Optimizing a Nanobody Against a TusA Family Sulfurtransferase

The target is a sulfurtransferase TusA family protein from Thiomicrospira.

Target sequence, numbered sequentially: MFEVDLRGLVCPMPLIRLKKVLVEQRDVAEFKLLLSDRGALKDVPAFCHQAGLDAEVSKDEETLIIWVKRRQNTIEQDKI

Starting nanobody sequence, also numbered sequentially rather than by an antibody scheme: EVQLVESGGGLVQPGGSLRLSCAASGRDQGADDHGWFRQAPGQEREFVALIYVEIGFMDYSDSAKGRFTISRDNAKNTVYLQMNSLKPEDTGVYFCAAISFESYTDVYWGQGTQVTVSS

Backbone model:
């Protein structure tokens, strides 16, 4: 599990940074994203789905969290 | 290093359409994410649209959604912004951007093209 702090970033920066982390950390299967921009609640899952990744939105107290997971043993293959 | 040349700006009436083009050269295409930003006088440059290489995901600002479309022609190494239903608030200088996949601290900008939406 790899934690990514994206709080304070607004469109398009959360996705840009998320992509960078995904490419740099190819051996990591699960990422915990910390967010403050509510627009990312739509954009991050949509990006992940198109990239072949699973995304799950949750909330830990006051912080918006999106869990991003690489797909394993599936027909679909992530592009990142 | 990549060089970006924008074209397609101009004067248009409210409700009209324009298509911006951004021809990229210098460095191999295909590794960069590409997008459009705009700047009105006295304002900071603001995000309009971005297309992510290989994935093809298209990211739009709230003001652009439903009206603007980003696309890429890989054969021509050219990125387009189709702008429909233009409003006076869309007036500004539109810049093409290329974001290096490997660094994300290297953002390459074109010279900008003026878009003016006025009666």
């Amino acid at each position: 599990m790899f934690e990514v702090d994206l709080r304070g970033l607004v469109c398009p920066m959360p996705l840009i940074r998320l992509k960078k982390v995904l490419v740099e950390q190819r051996d990591v299967a699960e990422f915990k994203l910390l967010l403050s921009d509510r627009g990312a609640l739509k954009d991050v899952p949509a990006f992940c789905h198109q990239a072949g990744l699973d995304a799950e939105v949750s909330k830990d107290e006051e912080t918006l969290i999106i869990w991003v997971k690489r797909r394993q043993n599936t027909i679909e293959q992530d592009k990142i | 290093e990549v060089q970006l040349v924008e074209s397609g700006g101009g004067l248009v009436q409210p409700g009209g359409s324009l298509r911006l083009s951004c021809a990229a050269s210098g460095r191999d295409q295909g590794a960069d994410d590409h997008g459009w930003f705009r700047q009105a006088p006295g304002q900071e440059r603001e995000f309009v649209a971005l297309i992510y290489v290989e994935i093809g995901f298209m990211d739009y600002s709230d003001s652009a959604k439903g009206r603007f479309t980003i696309s890429r022609d890989n054969a021509k190494n050219t990125v387009y912004l189709q702008m429909n239903s233009l409003k006076p608030e869309d007036t500004g200088v539109y810049f093409c951007a290329a974001i290096s996949f490997e660094s994300y601290t290297d953002v390459y900008w074109g010279q900008g093209t003026q878009v003016t939406v006025s009666s």

All structures and outcomes below are computed, not measured: they are predictions of binding taken from how a model judges each interface.

1. The first design combined two substitutions, Leu50→Arg in CDR2 and Ile99→Phe in CDR3. In the starting nanobody, Leu50 packed against the target's Ile16, a helix residue, while Ile99 made only marginal contact with the same side chain. In terms of binding, the pair was predicted to be a large step backward from the starting design, which therefore remained the working design. The model did not settle on a reliable placement for the variant, so no new contacts can be read. A likely factor is that arginine put a charge where a greasy side chain had met Ile16, but the two changes were not separated here.

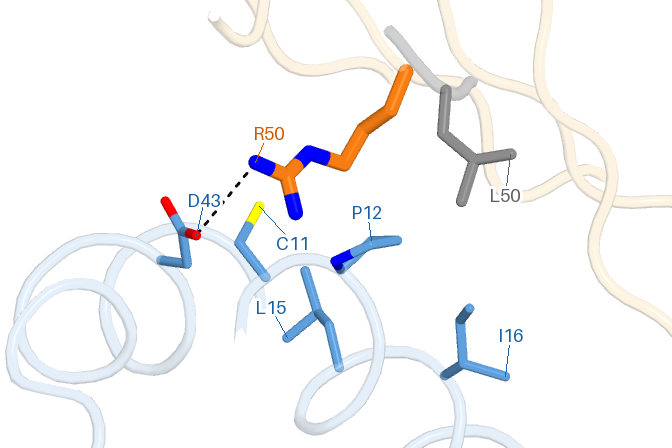
Close-up of Leu50→Arg, with the old side chain in gray, the new one in orange and target residues including Pro12, Leu15, Ile16 and Asp43 in blue. These views use one predicted model apiece and draw its polar contacts as dashes; the text follows the consensus of the predictions, so the two can differ.

2. The second design paired Phe57→Asp in CDR2 with Tyr104→Phe in CDR3. Phe57 lay against the target's Leu15, Ala46, Phe47 and Gln50. Tyr104 touched Ile16, Lys19 and Lys20 on the target. In the double variant, predicted recognition of the target was much poorer, and the working design was kept. Again the model offered no dependable arrangement of the new side chains. Phe57→Asp exchanged a large aromatic ring for a small, charged group in a mostly hydrophobic setting, which probably contributed. The share of Tyr104→Phe cannot be told from this design.

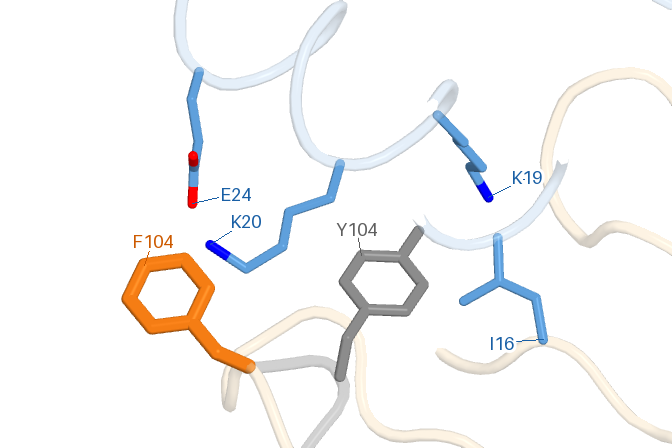
Close-up of Tyr104→Phe, with the variant laid onto the earlier design's pose near target residues Ile16, Lys19, Lys20 and Glu24.

3. The third design made a single substitution, Tyr104→Gln in CDR3. As before, the tyrosine packed against the target's Ile16, Lys19 and Lys20. Per the model, binding after Tyr104→Gln, relative to the working design, moved upward, and the glutamine variant became the new working design. Gln104 itself held no lasting contact with the target. Nearby, the binder's Tyr52 gained packing on Lys19 but lost it on Ile16, and the binder's Phe101 gained packing on Lys20. These exchanges do not fully explain the gain; they suggest only that the tyrosine's contacts were dispensable.

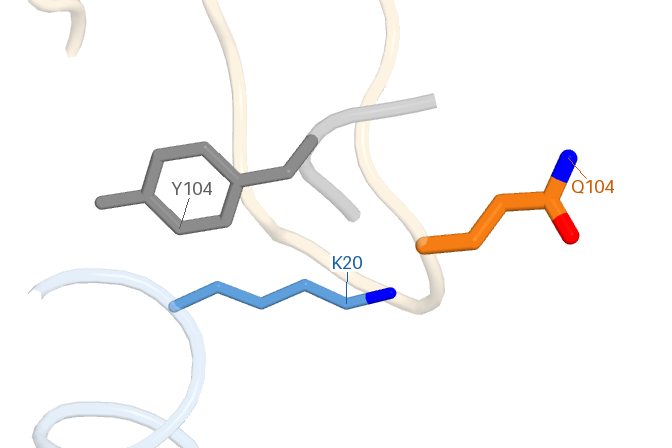
Close-up of Tyr104→Gln, with the old binder laid onto the new pose near the target's Lys20.

4. The fourth design carried Asp33→Ile in CDR1 and Phe57→Trp in CDR2. Asp33 formed a salt bridge with the target's Lys19 and also packed against it. Phe57 rested on Leu15, Ala46, Phe47 and Gln50 of the target. Together the substitutions appeared to impair predicted binding severely, so the working design did not change. No trustworthy pose emerged from which to read the new contacts. Isoleucine has no charge with which to pair with Lys19, and tryptophan is bulkier than phenylalanine; either could plausibly have done harm, and the design does not say which.

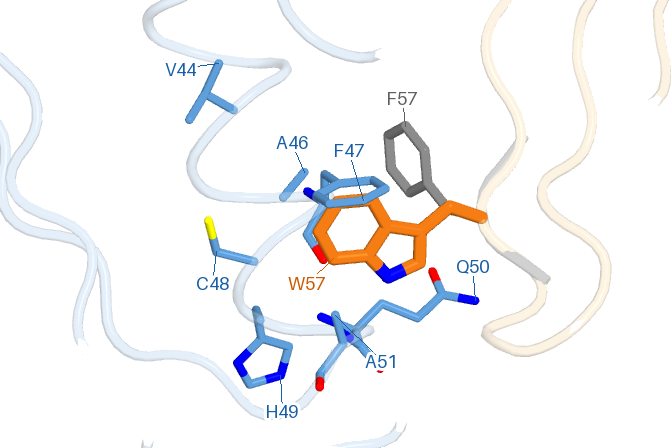
Close-up of Phe57→Trp, with the variant laid onto the earlier design's pose among target residues including Ala46, Phe47, Gln50 and Ala51.

5. The fifth design changed one acid for another, Glu54→Asp in CDR2. Glu54 had only a marginal contact with the target's Lys79, near the end of the chain. The predicted grip of the Glu54→Asp variant on the target tightened, and it became the new working design. Asp54 formed a salt bridge with the target's Lys19, and the binder's Phe101 gained packing on Val23. Both side chains carry a negative charge, so the benefit probably came from size: the shorter acid seems to suit a pairing with Lys19 better than the longer one did.

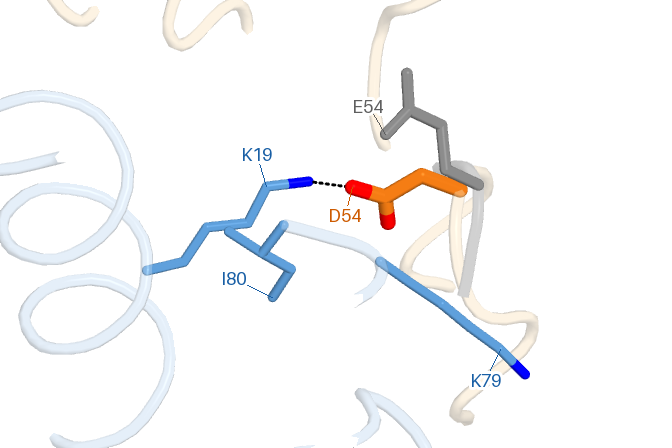
Close-up of Glu54→Asp, with the target's Lys19, Lys79 and Ile80.

6. The sixth design tested Phe101→Asp in CDR3. In the working design, Phe101 packed against Ile16, Lys19, Lys20 and Val23, all on one helix of the target. In terms of binding, Phe101→Asp was predicted to be a large step backward, and the working design stood. The model could not place the variant with confidence. With two lysines close by, a negative charge might have looked suitable, yet it did not make up for the phenylalanine. The likely reason is the loss of a broad hydrophobic surface.

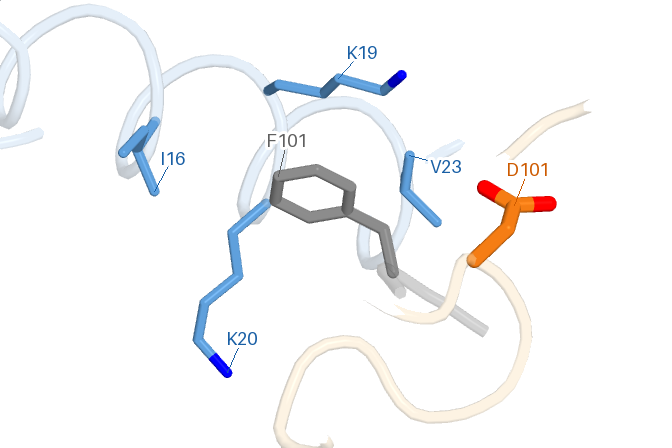
Close-up of Phe101→Asp, with the variant laid onto the earlier design's pose near target residues Ile16, Lys19, Lys20 and Val23.

7. The seventh design took Ile99→Phe, part of the first design, on its own. Ile99 in CDR3 still made only slight contact with the target's Ile16. In the Ile99→Phe variant, predicted recognition of the target was plainly poorer, and the substitution was dropped. Phe99 did pack against Ile16, but its neighbors shifted. The binder's Leu50 exchanged Ile16 for Leu15, and Phe101 lost Ile16. Tyr52 gave up its packing on Leu15 for a hydrogen bond from its side chain to that residue's backbone, while Asp59 came to pack on Leu15. The larger ring probably gained its own contact at the expense of those around it.

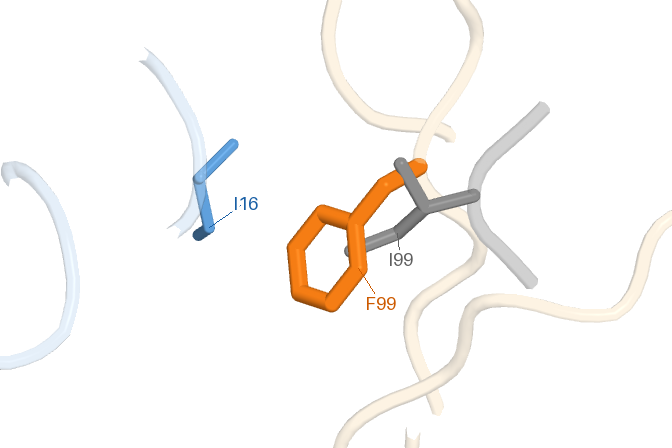
Close-up of Ile99→Phe beside the target's Ile16.

8. The eighth design joined Asp54→Asn and Phe57→Leu, both in CDR2. Asp54 held its salt bridge with the target's Lys19, and Phe57 packed on Leu15, Ala46, Phe47 and Gln50. Per the model, binding after the two substitutions, relative to the working design, moved sharply downward, and neither was kept. The new side chains had no reliable pose. Asparagine is neutral and cannot form a salt bridge, while leucine is hydrophobic but lacks an aromatic ring. Both losses fit the result, though their separate weights remain unknown.

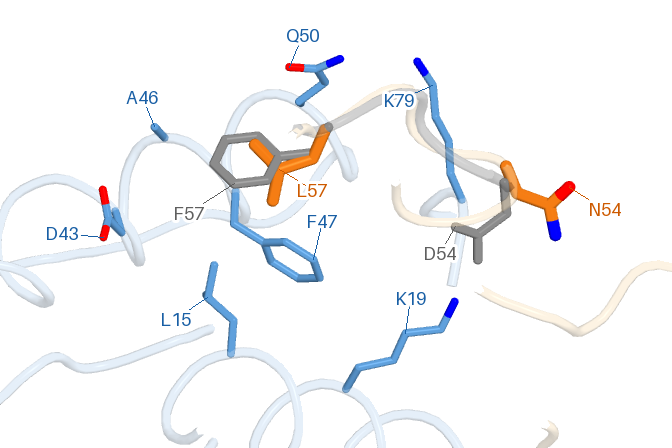
Close-up of Phe57→Leu and Asp54→Asn, with the variant laid onto the earlier design's pose near target residues including Leu15, Lys19, Phe47 and Gln50.

9. The ninth design returned to CDR3 with Phe101→Arg. The phenylalanine was still packed among the target's Ile16, Lys19, Lys20 and Val23. Phe101→Arg appeared to impair predicted binding greatly, and the working design was retained. Arg101 sat close to Lys19 and Arg26 of the target, which carry the same positive charge. Elsewhere the binder's Tyr52 gained packing on Ile16 and Gln104 gained packing on Lys20, without rescuing the design. Repulsion probably added to the cost of losing the aromatic ring.

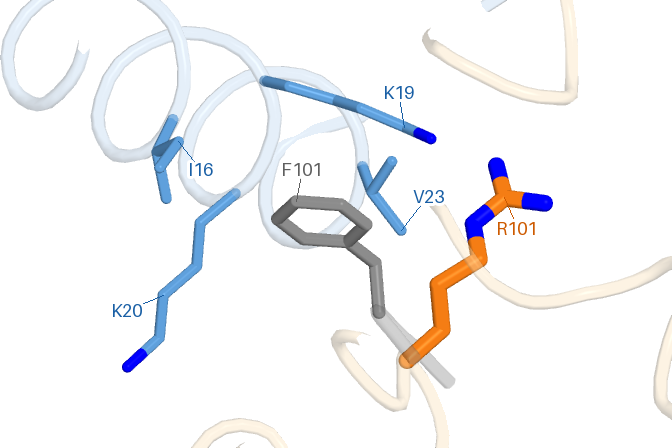
Close-up of Phe101→Arg, with the target's Ile16, Lys19, Lys20 and Val23.

10. The tenth design substituted Ile55→Tyr in CDR2. Ile55 packed against the target's Phe47, Ala51 and Lys79, and its backbone made a hydrogen bond to Gln50. The predicted grip of the Ile55→Tyr variant on the target loosened greatly, so isoleucine was kept. No new contacts could be assigned, because the model reached no confident placement. Tyrosine is considerably larger than isoleucine and brings a polar hydroxyl group; the likeliest explanation is that this part of the interface had no room for it.

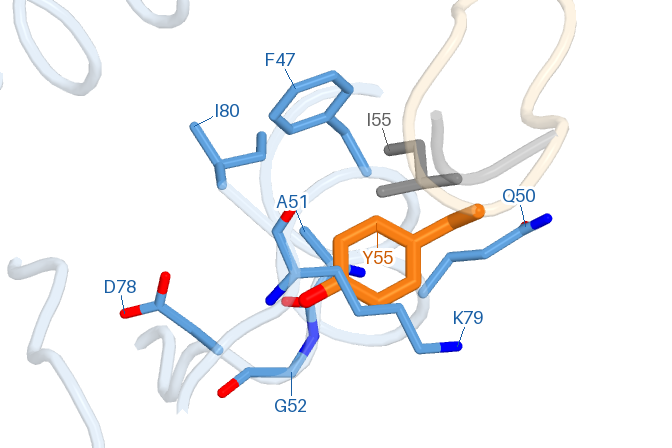
Close-up of Ile55→Tyr, with the variant laid onto the earlier design's pose near target residues including Phe47, Gln50, Ala51 and Lys79.

11. The eleventh design combined Ile55→His in CDR2 with Phe101→Leu in CDR3. Ile55 had the contacts just described, with Phe47, Ala51, Lys79 and Gln50. Phe101 covered Ile16, Lys19, Lys20 and Val23 on the target. In terms of binding, the pair was predicted to be a large step backward, and the working design was unchanged. The pose of the variant was too uncertain to interpret. Histidine is more polar than isoleucine, and leucine is smaller than phenylalanine and not aromatic, so both may have weakened hydrophobic packing. The design cannot apportion the loss.

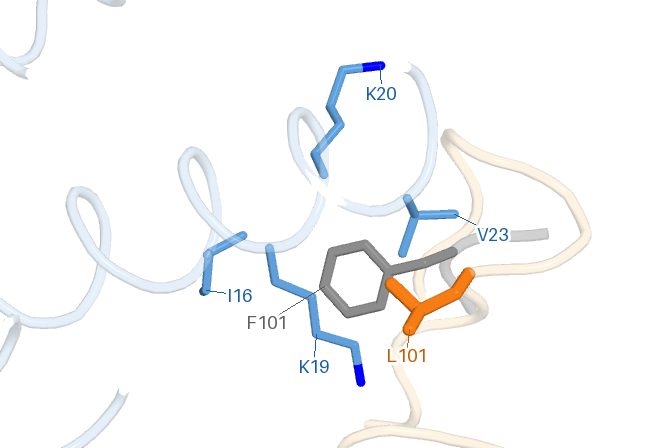
Close-up of Phe101→Leu, with the variant laid onto the earlier design's pose near target residues Ile16, Lys19, Lys20 and Val23.

12. The twelfth design made two conservative substitutions in CDR2, Leu50→Ile and Tyr52→Phe. Leu50 packed on the target's Ile16. Tyr52 packed on Leu15, Lys19 and Phe47, and its side chain formed a hydrogen bond to the backbone of Ile16. In the double variant, predicted recognition of the target was better, and it became the new working design. Ile50 kept Ile16 and added Pro12. Phe52 kept all three packing contacts but gave up the hydrogen bond, and the binder's Ile55 gained packing on Gln50. The added hydrophobic contact may have helped, but the credit cannot be divided between the two.

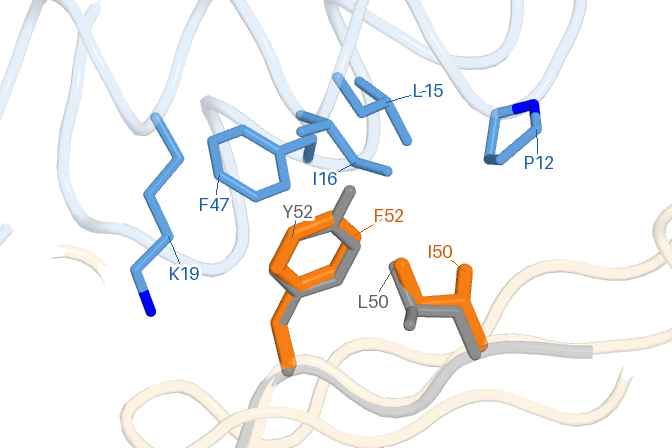
Close-up of Tyr52→Phe and Leu50→Ile, with the target's Pro12, Leu15, Ile16, Lys19 and Phe47.

13. The thirteenth design tried Thr105→Gln in CDR3. Thr105 packed against the target's Lys20. Per the model, binding after Thr105→Gln, relative to the working design, moved neither up nor down, and threonine was retained. Gln105 kept no stable contact with the target, and the binder's Phe101 lost its packing on Val23. That these losses cost so little suggests that the threonine's contact with Lys20 was a minor one.

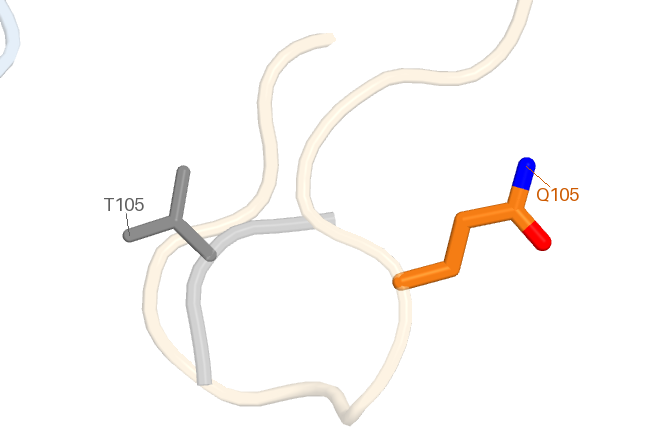
Close-up of Thr105→Gln, with the old binder laid onto the new pose and no target residue close enough to be drawn.

14. The fourteenth design replaced an acid with a small neutral residue, Asp59→Ser in CDR2. Asp59 packed on the target's Leu15 but also lay near Asp43, which has the same negative charge. Asp59→Ser appeared to have no effect on predicted binding, and the working design kept its aspartate. Ser59 formed a hydrogen bond with Asp43 and no longer packed on Leu15. Relief from the like charges and the loss of packing may roughly have cancelled out.

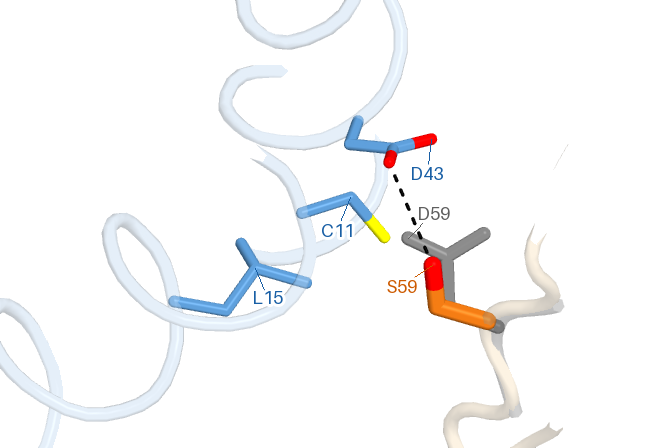
Close-up of Asp59→Ser, with the target's Cys11, Leu15 and Asp43.

15. The fifteenth design paired Asp33→Ala in CDR1 with Phe57→Tyr in CDR2. Asp33 formed its salt bridge with the target's Lys19, and Phe57 packed on Leu15, Ala46, Phe47 and Gln50. The predicted grip of the double variant on the target loosened greatly, and the working design remained in place. Ala33 had no lasting contact. Tyr57 kept every packing contact of the phenylalanine, and its side chain added a hydrogen bond to the backbone of Asp43. Phe52 gained Ile16, while Ile55 lost packing on Gln50 and Phe101 lost Val23. The missing salt bridge is the more obvious suspect, but tyrosine is not cleared.

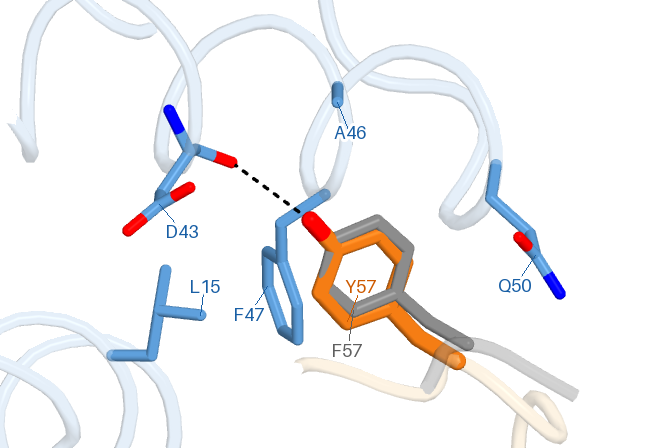
Close-up of Phe57→Tyr, with the target's Leu15, Asp43, Ala46, Phe47 and Gln50.

16. The sixteenth design repeated Asp59→Ser and added Ser103→Ala in CDR3. Asp59 was in the same position as before, packed on the target's Leu15 and near the like-charged Asp43. Ser103 had only a faint contact with Glu24 of the target. In terms of binding, the pair was predicted to be neither a gain nor a loss relative to the working design, which was not replaced. Ser59 again formed a hydrogen bond with Asp43, and Ala103 had no steady contact. Ser103 had little contact to lose, which is consistent with the flat result.

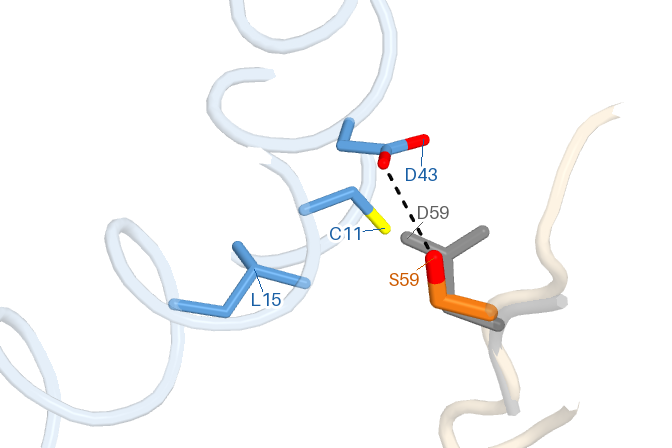
Close-up of Asp59→Ser in the design that also carries Ser103→Ala, with the target's Cys11, Leu15 and Asp43.

17. The seventeenth design combined Ile55→Met in CDR2 with Phe101→Gly in CDR3. Ile55 packed on the target's Phe47, Gln50, Ala51 and Ile80, with its backbone hydrogen bond to Gln50 still present. Phe101 packed on Ile16, Lys19, Lys20 and Val23. In the double variant, predicted recognition of the target was far poorer, and the working design was kept. The model gave no confident pose for either new residue. Glycine has no side chain with which to replace the phenylalanine's packing, which probably accounts for part of the loss; the effect of methionine is hidden behind it.

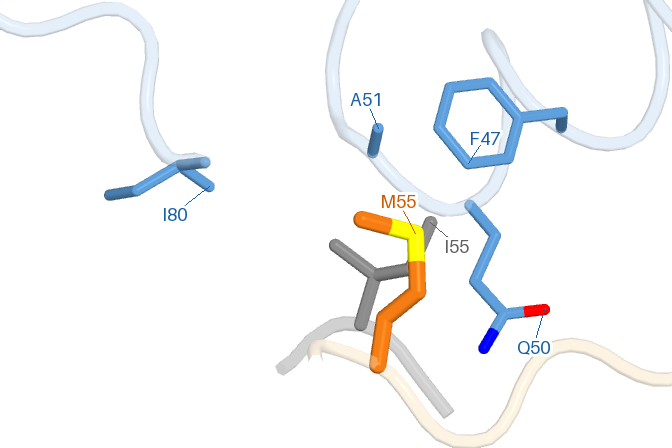
Close-up of Ile55→Met, with the target's Phe47, Gln50, Ala51 and Ile80.

The best design overall was the one reached in the twelfth paragraph. It differs from the starting nanobody by Leu50→Ile, Tyr52→Phe, Glu54→Asp and Tyr104→Gln, and its predicted binding is far better than the start's.

Final nanobody sequence: EVQLVESGGGLVQPGGSLRLSCAASGRDQGADDHGWFRQAPGQEREFVAIIFVDIGFMDYSDSAKGRFTISRDNAKNTVYLQMNSLKPEDTGVYFCAAISFESQTDVYWGQGTQVTVSS

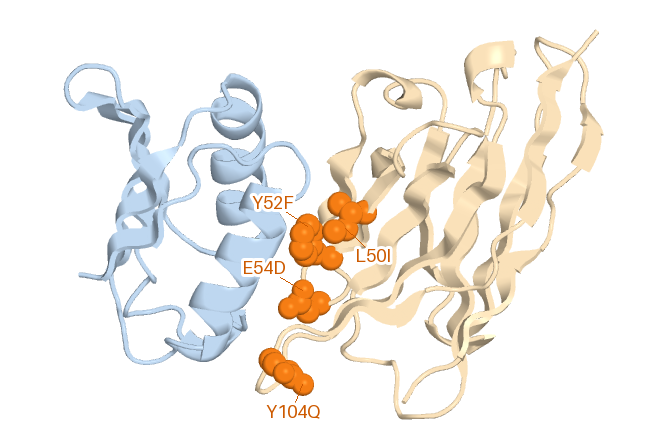
The whole final complex, with the target in pale blue, the binder in pale orange and the side chains that differ from the start as orange spheres.

What this target wants from a binder, as far as the predictions go, is a hydrophobic surface flanked by well-placed acids. The clearest requirement is Phe101, which packs on Ile16, Lys19, Lys20 and Val23. Aspartate and arginine each failed there alone, so neither sign of charge replaced the ring; leucine and glycine failed too, but in company with changes at position 55. Ile55, against Phe47, Gln50, Ala51 and Ile80, is also favored: tyrosine failed there alone, while histidine and methionine were tested only alongside changes at position 101.

The predictions also favor phenylalanine at position 57, against Leu15, Ala46, Phe47 and Gln50. Aspartate, tryptophan, leucine and tyrosine all accompanied large losses, but always with a second substitution, so the case is strong without being isolated. Isoleucine at 50 and phenylalanine at 52 were favored as a pair. Arginine at 50 is best avoided, although it too was tested only in combination.

For Lys19, the predictions favor aspartate at position 54, where it improved on glutamate. Asp33 makes a second salt bridge with the same lysine and is worth keeping, though its removal was never tested alone. At position 99, a larger aromatic ring is best avoided.

Other positions appear more tolerant. Glutamine was favored over tyrosine at 104 despite making fewer contacts. Serine at 59 and glutamine at 105 changed little, as did alanine at 103 when tested together with serine at 59. The predictions therefore favor protecting the hydrophobic core and the acids facing Lys19 first, and exploring these tolerant positions afterward.